Target, a carrier domain-containing protein from Streptomyces (possibly one domain of the full protein): MTSSTGTPALNEDETRSKVYAIVGAMAPAGDATLTDDTELFADLAYDSLRLIELTLALEEGFGLGELAQERTATVTTLGDIVRLVTEVRRETEARRAEAGR
Starting binder, an antibody Fv with a heavy chain (H:) and a light chain (L:): VH: DVQLQESGPSLVKPSQTLSLTCSVTGDSITRGLLSWIRKFPGNRLEYMGFVLYGGSTNYNPSLKSRISITRDTSKNQYYLDLNSVTTEDTATYYCANKGFAYWGQGTLVTVSA VL: DIVLTQSPATLSVTPGNSVSLSCRASQSINTNVHWYQQKSHESPRLLIKYASTLQSGIPSRFSGSGSGTDFTLSINSVETEDFGMYFCQQTLGLPFTFGGGTKLEIK

Modelled complex:
Amino acid sequence: MTSSTGTPALNEDETRSKVYAIVGAMAPAGDATLTDDTELFADLAYDSLRLIELTLALEEGFGLGELAQERTATVTTLGDIVRLVTEVRRETEARRAEAGR
Amino acid sequence: DVQLQESGPSLVKPSQTLSLTCSVTGDSITRGLLSWIRKFPGNRLEYMGFVLYGGSTNYNPSLKSRISITRDTSKNQYYLDLNSVTTEDTATYYCANKGFAYWGQGTLVTVSA
Amino acid sequence: DIVLTQSPATLSVTPGNSVSLSCRASQSINTNVHWYQQKSHESPRLLIKYASTLQSGIPSRFSGSGSGTDFTLSINSVETEDFGMYFCQQTLGLPFTFGGGTKLEIK
């Protein structure tokens, strides 16, 4: 029997793990333990340019549409990013399901 | 191998809209921000704004009511419109990609009656 | 806006000597400063990103240092091709801003 051809939905823990990997790889200060409370600017030394580049990396890594700047402008922690990515993934899947009808 | 080229008129009259195009070529053109920067006589550089591949923008507040940056991803072209220009807008205009790592050659725009 | 002040405005040097160019920020920007070279009739070229990281393809005689508010671009053994304008830029906050530049010229 052939296996399912559908992509399994990522759960929030899988999303968190991938977000942490991307954010950590891009951080100039990499000796902090990453948690949902970790702050991009204060703890990881991000700047505005690096935050913008992070949003582009997240879009590519998760196959998302554009993350609106007003949504990303309020992001301060890793937990904020995980929530944002989770929300956008649900929205993206909903649009794909509607278009596929 | 990314190349950027600014194009548009070299002379614009006061009160008109300055309109420029940035054409981006290269096999690695992908998602990224495209910025506009200008250099005034006297060597002062000013960040004007950027547009993301998906269309979101950020503008320098000093220009916010006058500036529009747009793009056509099917043509790999990015556009700058600056409304209501004065002679103080005379500058060399650049587009830059990938976090200001690649810059076009620049185009001088003179605003004169 | 975060203001970057570059000094000196002009720096005259004999080829073979070493120089240092200063960029000072109006507030702490950690290491979020970048350095560009612009020769006559050319576009700016990124030399150093994030205070000290040499951009690919840039000669190792260029180096950057500093954090907080005070930053330095150093050129060991200046070559004739190095003459031109040098600009710093901050990316901590929007709008991104540039320093006023230092002109490096032959003595």

The site is a helical face of the target with its neighboring loops. Carrier domains ferry biosynthetic intermediates on a flexible arm attached to a conserved serine. Binder residues carry the prefix H: or L:, target residues carry none, and numbering runs sequentially along each chain. All structures and binding effects here are computed estimates, and no experiment has tested them.

The site mixes two kinds of surface. Phe41, Leu49, Ile52 and Leu56 offer greasy contacts, while Asp47, Glu59, Glu60 and Glu66 bring negative charge. In the starting model, H:Arg31 forms a salt bridge with Glu59, H:Leu33 rests against Leu49, and H:Phe50 covers Ile52. H:Ser56 hydrogen-bonds to Glu66 through both its backbone and its side chain. On the light chain, L:Thr91 hydrogen-bonds to Asp47, and L:Leu92 sits against Phe41 and Asp47. The starting sequence is the first parent sequence; a variant replaces it only when it is predicted to bind better.

Variant 1: H:Gly54Tyr and L:Phe96Asn

Q: What is the net effect on predicted binding when the parent sequence takes on H:Gly54Tyr in CDR-H2 and L:Phe96Asn in CDR-L3?

A: A net loss, and a large one. The parent sequence stays as it is. Before the change, H:Gly54 makes only slight contact with Glu66, while L:Phe96 lies against Leu49. The variant gives no reliable binding pose, so its new contacts can't be read. One plausible factor is that polar Asn is a poor substitute for an aromatic ring beside a leucine, but the two mutations come together and neither can be blamed alone.

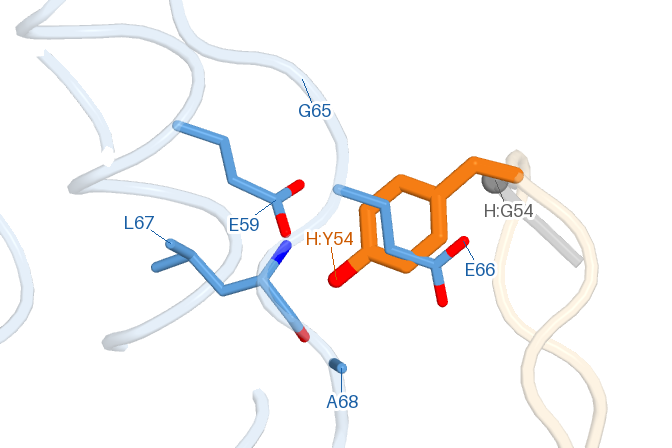
H:Gly54Tyr laid onto the earlier design's pose, with the old side chain in gray, the new one in orange and target residues, including Glu59 and Glu66, in blue. Dashes in these pictures mark polar contacts in a single prediction; the text goes by what most predictions agree on, which may be fewer bonds.

Variant 2: L:Asn32Ser and L:Gly93Asp

Q: I only have budget for variants predicted to improve binding. Does L:Asn32Ser in CDR-L1 with L:Gly93Asp in CDR-L3 qualify?

A: It qualifies; predicted binding goes up. Both mutations carry forward into the new parent sequence. L:Asn32 only rests against Asp47, whereas L:Ser32 keeps that contact and adds a hydrogen bond to it. L:Asp93, like the glycine before it, makes only slight contact with Ser48. The new bond to Asp47 is a likely contributor, since a small hydroxyl side chain can pair with an acid. The heavy chain's contacts also rearrange, however, and the pair isn't separated.

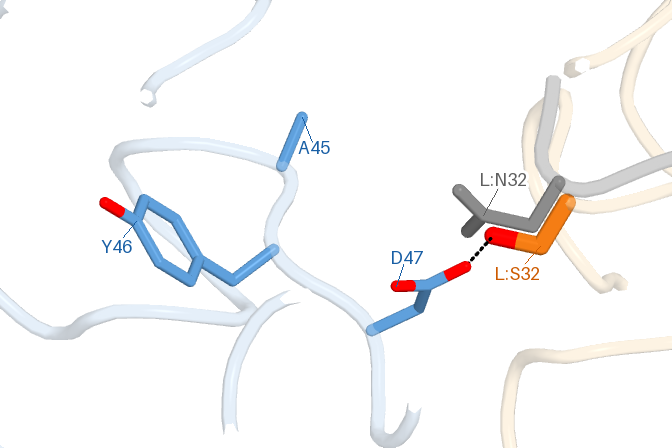
L:Asn32Ser near target residues Ala45, Tyr46 and Asp47.

Variant 3: H:Gly54Asn and H:Phe100Tyr

Q: With H:Gly54Asn in CDR-H2 and H:Phe100Tyr in CDR-H3, is the variant predicted to hold onto the target as well as before?

A: No, it is expected to hold on less well, so the parent sequence is kept. H:Asn54 has only a slight contact with Glu59, in place of the glycine's slight contact with Glu66. At position 100, Tyr sits against Leu49 just as Phe does. The visible cost is next door: H:Ser56 loses its contact with Glu66 and its side-chain hydrogen bond to the backbone of Gln69. The asparagine may disturb this neighbor, but the effects of the two mutations can't be told apart.

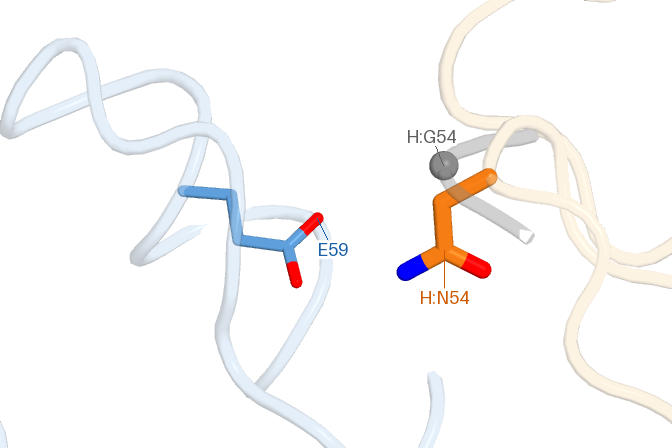
H:Gly54Asn beside target residue Glu59.

Variant 4: L:Asn30His and L:Thr91His

Q: Would the binder be predicted to bind better or worse after L:Asn30His in CDR-L1 and L:Thr91His in CDR-L3?

A: Worse, by a wide margin. The parent sequence doesn't change. Position 30 has no lasting contact with the target before or after. L:His91 keeps everything modeled for L:Thr91: the hydrogen bond to Asp47, the backbone pairing with Ser48 and Leu49, and the contact with Leu49. Nearby, L:Leu92 loses its contact with Phe41. That is a modest change for so large a drop, and the contacts don't fully explain it.

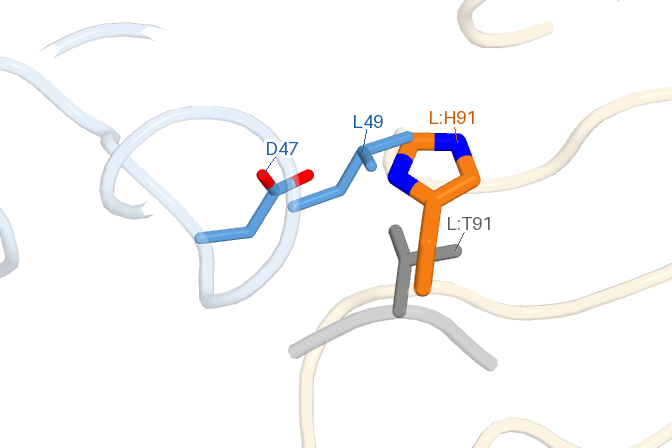
L:Thr91His near target residues Asp47 and Leu49.

Variant 5: L:Leu92Ser

Q: What's the predicted binding outcome of L:Leu92Ser, a single mutation in CDR-L3?

A: A reduction, so the leucine stays in the parent sequence. L:Leu92 lies against Phe41 and Asp47, and its backbone hydrogen-bonds to Ser48. With serine the backbone bonds survive, but both side-chain contacts vanish. The likely reason is lost greasy contact with Phe41, which a short polar side chain can't replace.

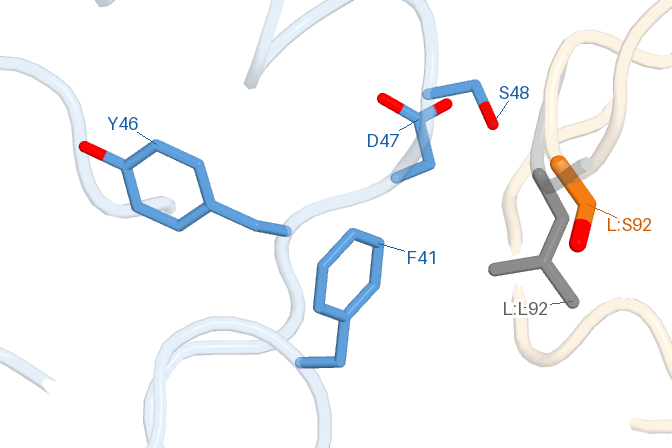
L:Leu92Ser near target residues Phe41, Asp47 and Ser48.

Variant 6: H:Ser56Gly and L:Thr91Glu

Q: Is there any predicted binding benefit from H:Ser56Gly in CDR-H2 together with L:Thr91Glu in CDR-L3?

A: None. The pair is a serious liability in the predictions, and the parent sequence stands. H:Ser56 starts with a backbone hydrogen bond to Glu66 and a side-chain bond to the backbone of Gln69; L:Thr91 bonds to Asp47. The variant yields no trustworthy pose, so what replaces these contacts is unknown. Glutamate brings negative charge toward Asp47, which plausibly hurts, while glycine has no side chain to make the Gln69 bond. The shares of the two mutations remain unresolved.

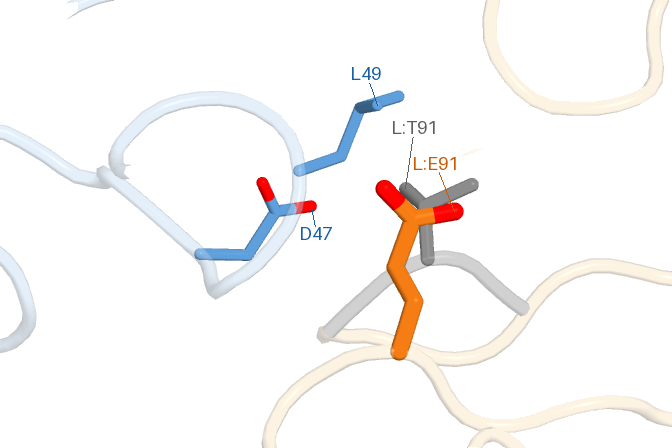
L:Thr91Glu near target residues Asp47 and Leu49.

Variant 7: H:Leu33Met

Q: What is the net effect on predicted binding when the parent sequence is altered to give the H:Leu33Met variant, in CDR-H1?

A: A net gain. H:Met33 joins the parent sequence. In the current model H:Leu33 rests against Ile52 only; H:Met33 touches both Leu49 and Ile52. The probable reason is simple: methionine is long, flexible and still greasy, which suits a spot between two hydrophobic target residues.

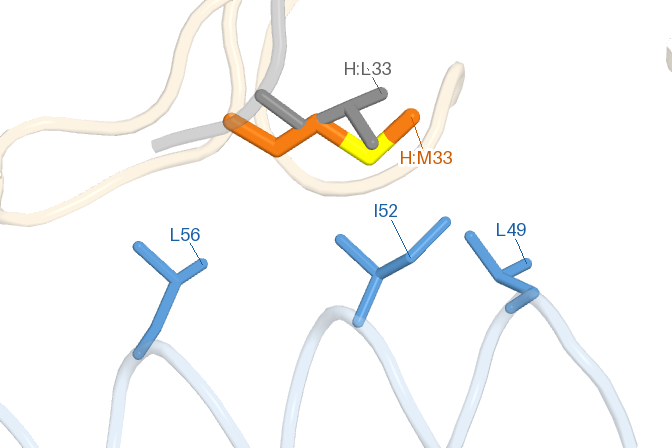
H:Leu33Met near target residues Leu49, Ile52 and Leu56.

Variant 8: H:Ser56Gly and L:Tyr50Thr

Q: I only have budget for variants predicted to improve binding. Does H:Ser56Gly in CDR-H2 with L:Tyr50Thr in CDR-L2 qualify?

A: It doesn't; predicted binding goes down, and the parent sequence is retained. H:Ser56 touches Glu66 and its side chain bonds to the backbone of Leu67. H:Gly56 keeps only a faint contact with Leu67. L:Tyr50 bonds to Asp47 and lies against Asp47 and Arg50, while L:Thr50 just grazes Arg50. Both sites lose polar contacts, which may explain the drop, but this pair can't say which loss matters more.

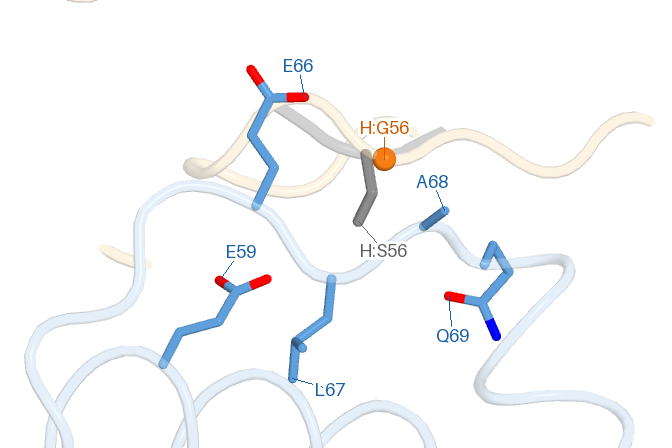
H:Ser56Gly near target residues Glu66, Leu67 and Gln69.

Variant 9: H:Phe50Ile

Q: Does the H:Phe50Ile variant, changed in CDR-H2, still hold onto the target as well as before in the predictions?

A: No, it holds on far less well, and H:Phe50 remains in the parent sequence. The phenylalanine covers Ile52 and Gln69; isoleucine reaches only Ile52. H:Tyr53 gains contact with Glu59, but H:Leu52 loses Leu56 and H:Ser56 loses Glu66. Isoleucine is greasy too, so the likely shortfall is the missing breadth of the aromatic ring.

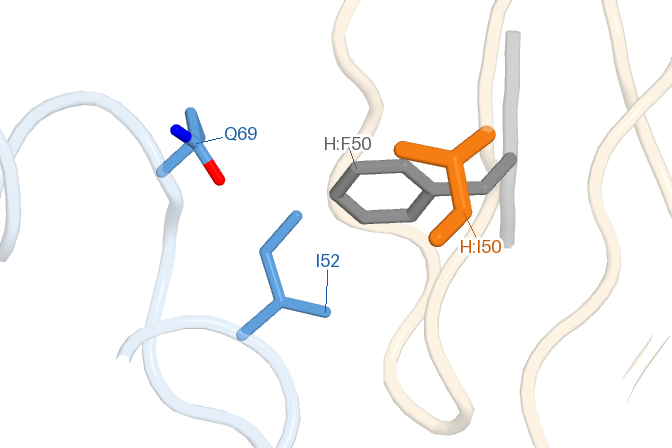
H:Phe50Ile near target residues Ile52 and Gln69.

Variant 10: H:Arg31Phe and L:Thr91Asn

Q: Would the binder be predicted to bind better or worse after H:Arg31Phe in CDR-H1 and L:Thr91Asn in CDR-L3?

A: Much worse, so neither mutation is kept. H:Arg31 lies against Glu60 in the parent model, and L:Thr91 holds its usual bonds to Asp47, Ser48 and Leu49. No dependable pose emerges for the variant. Phenylalanine removes a positive charge from an acidic neighborhood, a plausible cost, though L:Thr91Asn changes at the same time and may share the blame.

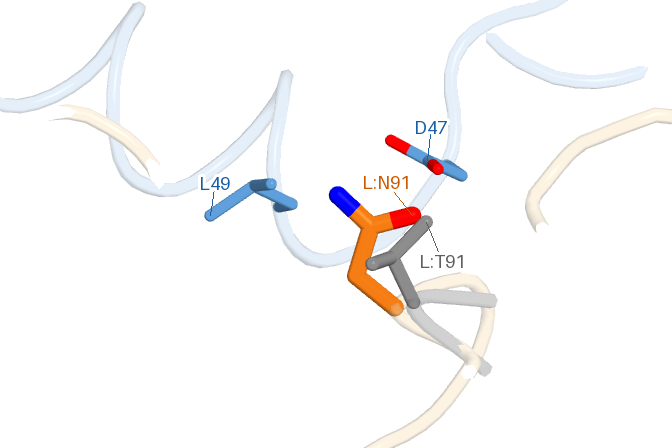
L:Thr91Asn laid onto the earlier design's pose, near target residues Asp47 and Leu49.

Variant 11: H:Leu34Gly and L:Tyr50Thr

Q: What's the predicted binding outcome of H:Leu34Gly in CDR-H1 with L:Tyr50Thr in CDR-L2?

A: An improvement. Both mutations enter the parent sequence. Position 34 has no lasting target contact before or after, so any effect it has must be indirect. L:Thr50 gives up the tyrosine's contacts with Asp47 and Arg50 and settles against Pro28. Elsewhere, the side chain of H:Arg31 gains a hydrogen bond to the backbone of Leu64, H:Leu52 reaches Glu66, and H:Tyr53 reaches Leu56. These heavy-chain gains may outweigh the losses, but the contacts don't show which mutation brings them about.

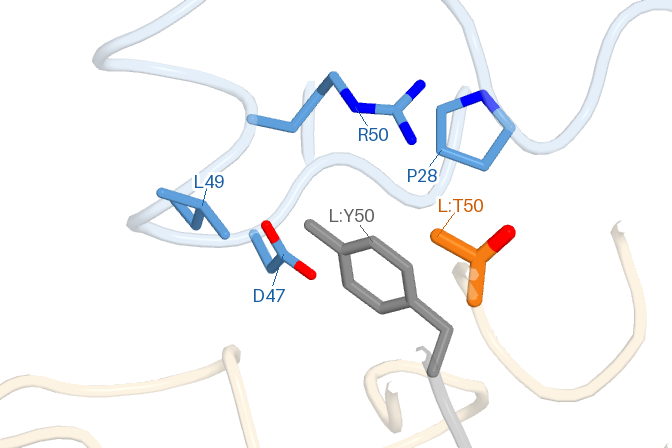
L:Tyr50Thr near target residues Pro28, Asp47 and Arg50.

Variant 12: H:Ser56Thr and L:Thr91Asn

Q: Is there any predicted binding benefit from H:Ser56Thr in CDR-H2 with L:Thr91Asn in CDR-L3?

A: None. It's a large predicted liability, and the parent sequence is unchanged. H:Ser56 hydrogen-bonds to Glu66 through backbone and side chain and touches Gln69, while L:Thr91 anchors to Asp47, Ser48 and Leu49. The variant has no reliable pose to compare. Threonine keeps serine's hydroxyl and asparagine is also polar, so lost polarity isn't an obvious cause, and the contacts leave the result unexplained.

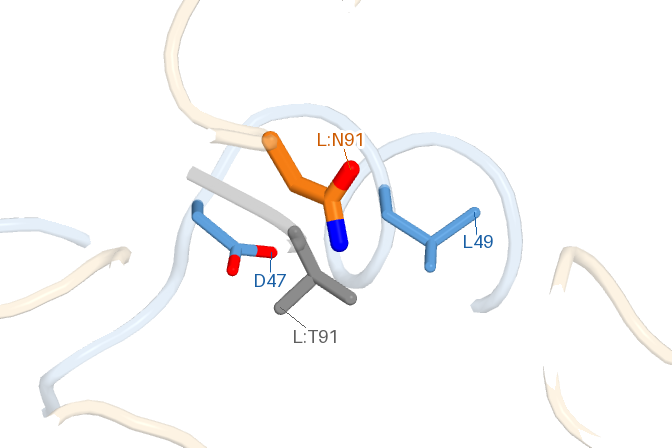
L:Thr91Asn near target residues Asp47 and Leu49.

Variant 13: H:Tyr53Phe and L:Ser32Asn

Q: What is the net effect on predicted binding when the parent sequence takes on H:Tyr53Phe in CDR-H2 and L:Ser32Asn in CDR-L1?

A: A net loss, and a large one, so both parent residues stay. H:Tyr53 touches Leu56, Glu59 and Glu66, and its side chain hydrogen-bonds to Glu59 and to the backbone of Glu66. H:Phe53 keeps only faint contact with Leu56 and Glu59. L:Asn32 still touches Asp47 but loses the serine's hydrogen bond. The whole pose also shifts, and the backbone bonds from H:Gly54 and H:Gly55 to Glu66 disappear. Phenylalanine lacks tyrosine's hydroxyl, a likely part of the loss, though the two mutations aren't separated.

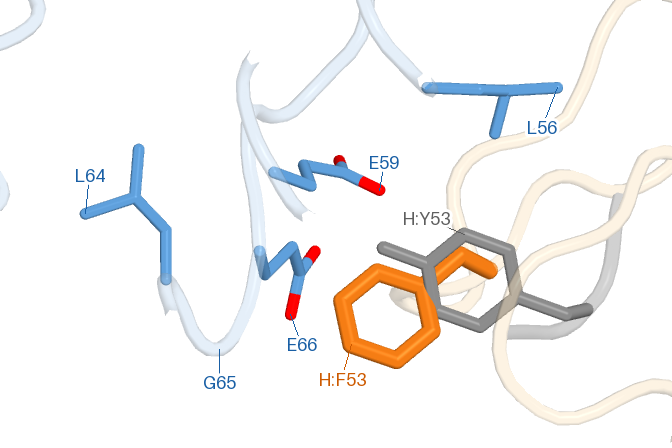
H:Tyr53Phe near target residues Leu56, Glu59 and Glu66.

Variant 14: H:Tyr53Asp

Q: I only have budget for variants predicted to improve binding. Does H:Tyr53Asp, alone in CDR-H2, qualify?

A: It doesn't; predicted binding goes down. H:Tyr53 stays in the parent sequence. Aspartate keeps none of the tyrosine's lasting contacts, and the backbone bonds from H:Gly54 and H:Gly55 to Glu66 go as well. H:Leu52 gains Ile52 and Leu56 but loses Glu66. The likely reason is that a short, negatively charged side chain is unwelcome near Glu59 and Glu66.

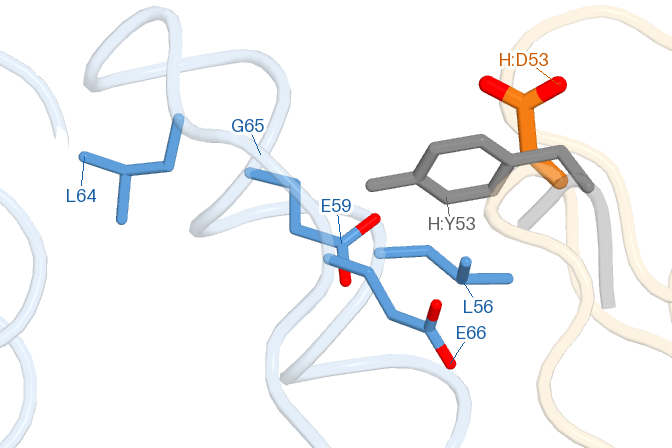
H:Tyr53Asp near target residues Leu56, Glu59 and Glu66.

Variant 15: H:Gly54Glu

Q: Is the H:Gly54Glu variant, changed in CDR-H2, predicted to hold onto the target as well as before?

A: No, it is expected to hold on far less well, and the glycine is kept. H:Gly54 offers a backbone hydrogen bond to Glu66. H:Glu54 loses that bond and instead presses against Glu66, while H:Tyr53 loses its own contacts with Glu66. L:Thr50 gains a bond to Arg50, which evidently doesn't compensate. Repulsion between two negative charges is the likely reason.

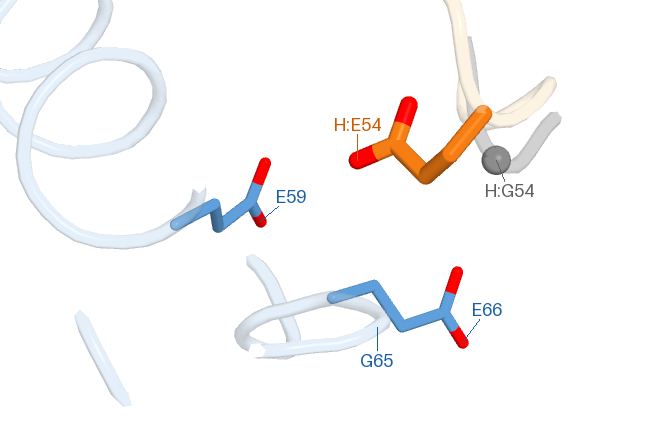
H:Gly54Glu near target residues Glu59, Gly65 and Glu66.

Variant 16: H:Ser56Asn

Q: Would the binder be predicted to bind better or worse after H:Ser56Asn in CDR-H2?

A: Neither; it should be similar, so the parent sequence keeps its serine. H:Asn56 retains the backbone and side-chain bonds to Glu66 and the contact with Gln69, then adds a side-chain bond to the backbone of Leu67. H:Tyr53 gains a backbone bond to Glu66 as H:Gly55 loses one. Asparagine is polar like serine, which probably explains why the swap is tolerated.

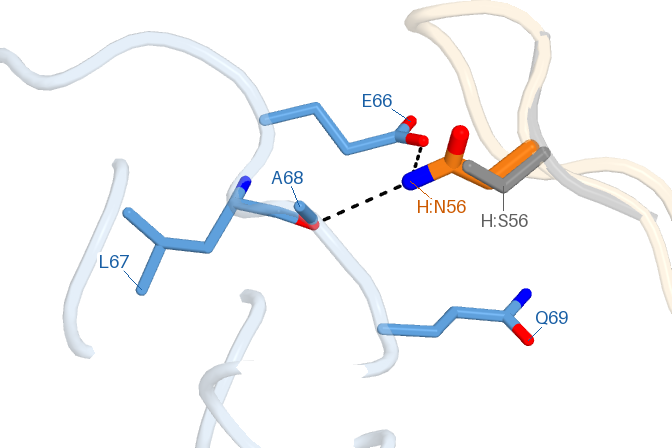
H:Ser56Asn near target residues Glu66, Leu67 and Gln69.

Variant 17: H:Phe50Tyr and L:Asp93Lys

Q: What's the predicted binding outcome of H:Phe50Tyr in CDR-H2 with L:Asp93Lys in CDR-L3?

A: No meaningful shift, so neither mutation is adopted. H:Tyr50 still covers Ile52 and adds a hydrogen bond to Gln69. L:Lys93 makes the same slight contact with Ser48 as L:Asp93, while L:Phe96 loses its contact with Ser48. Keeping an aromatic ring at H:50 may help hold binding level, though an offset between the two mutations can't be excluded.

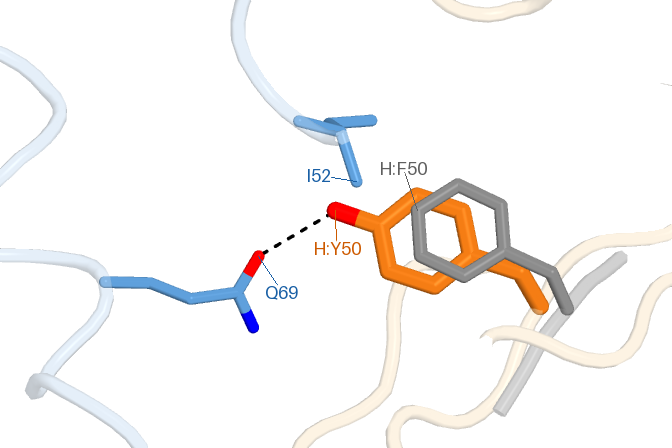
H:Phe50Tyr near target residues Ile52 and Gln69.

The best design

The last parent sequence is the overall best, with a large predicted gain over the start. It carries H:Leu33Met, H:Leu34Gly, L:Asn32Ser, L:Tyr50Thr and L:Gly93Asp.
Final binder: VH: DVQLQESGPSLVKPSQTLSLTCSVTGDSITRGMGSWIRKFPGNRLEYMGFVLYGGSTNYNPSLKSRISITRDTSKNQYYLDLNSVTTEDTATYYCANKGFAYWGQGTLVTVSA VL: DIVLTQSPATLSVTPGNSVSLSCRASQSINTSVHWYQQKSHESPRLLIKTASTLQSGIPSRFSGSGSGTDFTLSINSVETEDFGMYFCQQTLDLPFTFGGGTKLEIK

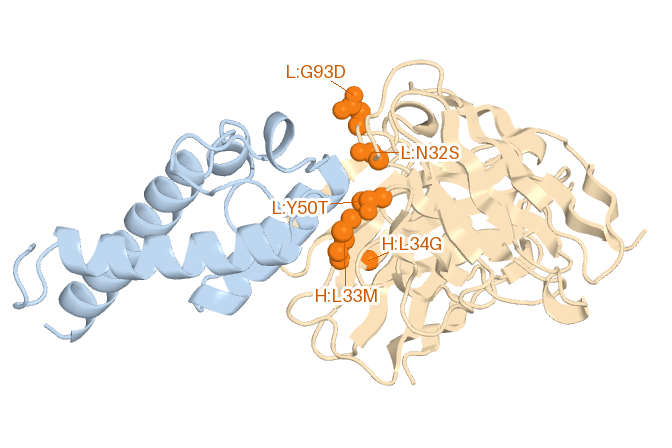
The whole final complex, with the target in pale blue, the binder in pale orange and the side chains that differ from the start as orange spheres.

What this target wants from a binder

Q: Which positions carry the interface, and what does each need?

A: On the heavy chain, the predictions favor a long, greasy side chain at H:33, where methionine reaches Leu49 and Ile52. They favor an aromatic ring at H:50: isoleucine alone is costly, while tyrosine is tolerated in a pair. H:53 wants tyrosine, which combines ring contacts with hydrogen bonds near Glu59 and Glu66. H:54 does best as glycine. At H:56, serine and asparagine look equivalent, while glycine appears only in losing pairs.

On the light chain, L:92 wants a greasy side chain against Phe41. Keeping L:Thr91 is the cautious choice, because histidine, glutamate and asparagine all appear in heavily losing variants, though never alone. Serine at L:32 and threonine at L:50 arrive in improving pairs, so their individual value is less certain.

Q: What should I avoid?

A: Avoid adding negative charge close to Glu59 and Glu66, as glutamate at H:54 and aspartate at H:53 both do. Be wary of removing the positive charge at H:31, which is tested only alongside another mutation. And don't judge by contact lists alone: L:Thr91His keeps its local contacts, yet its variant is still predicted to bind far worse.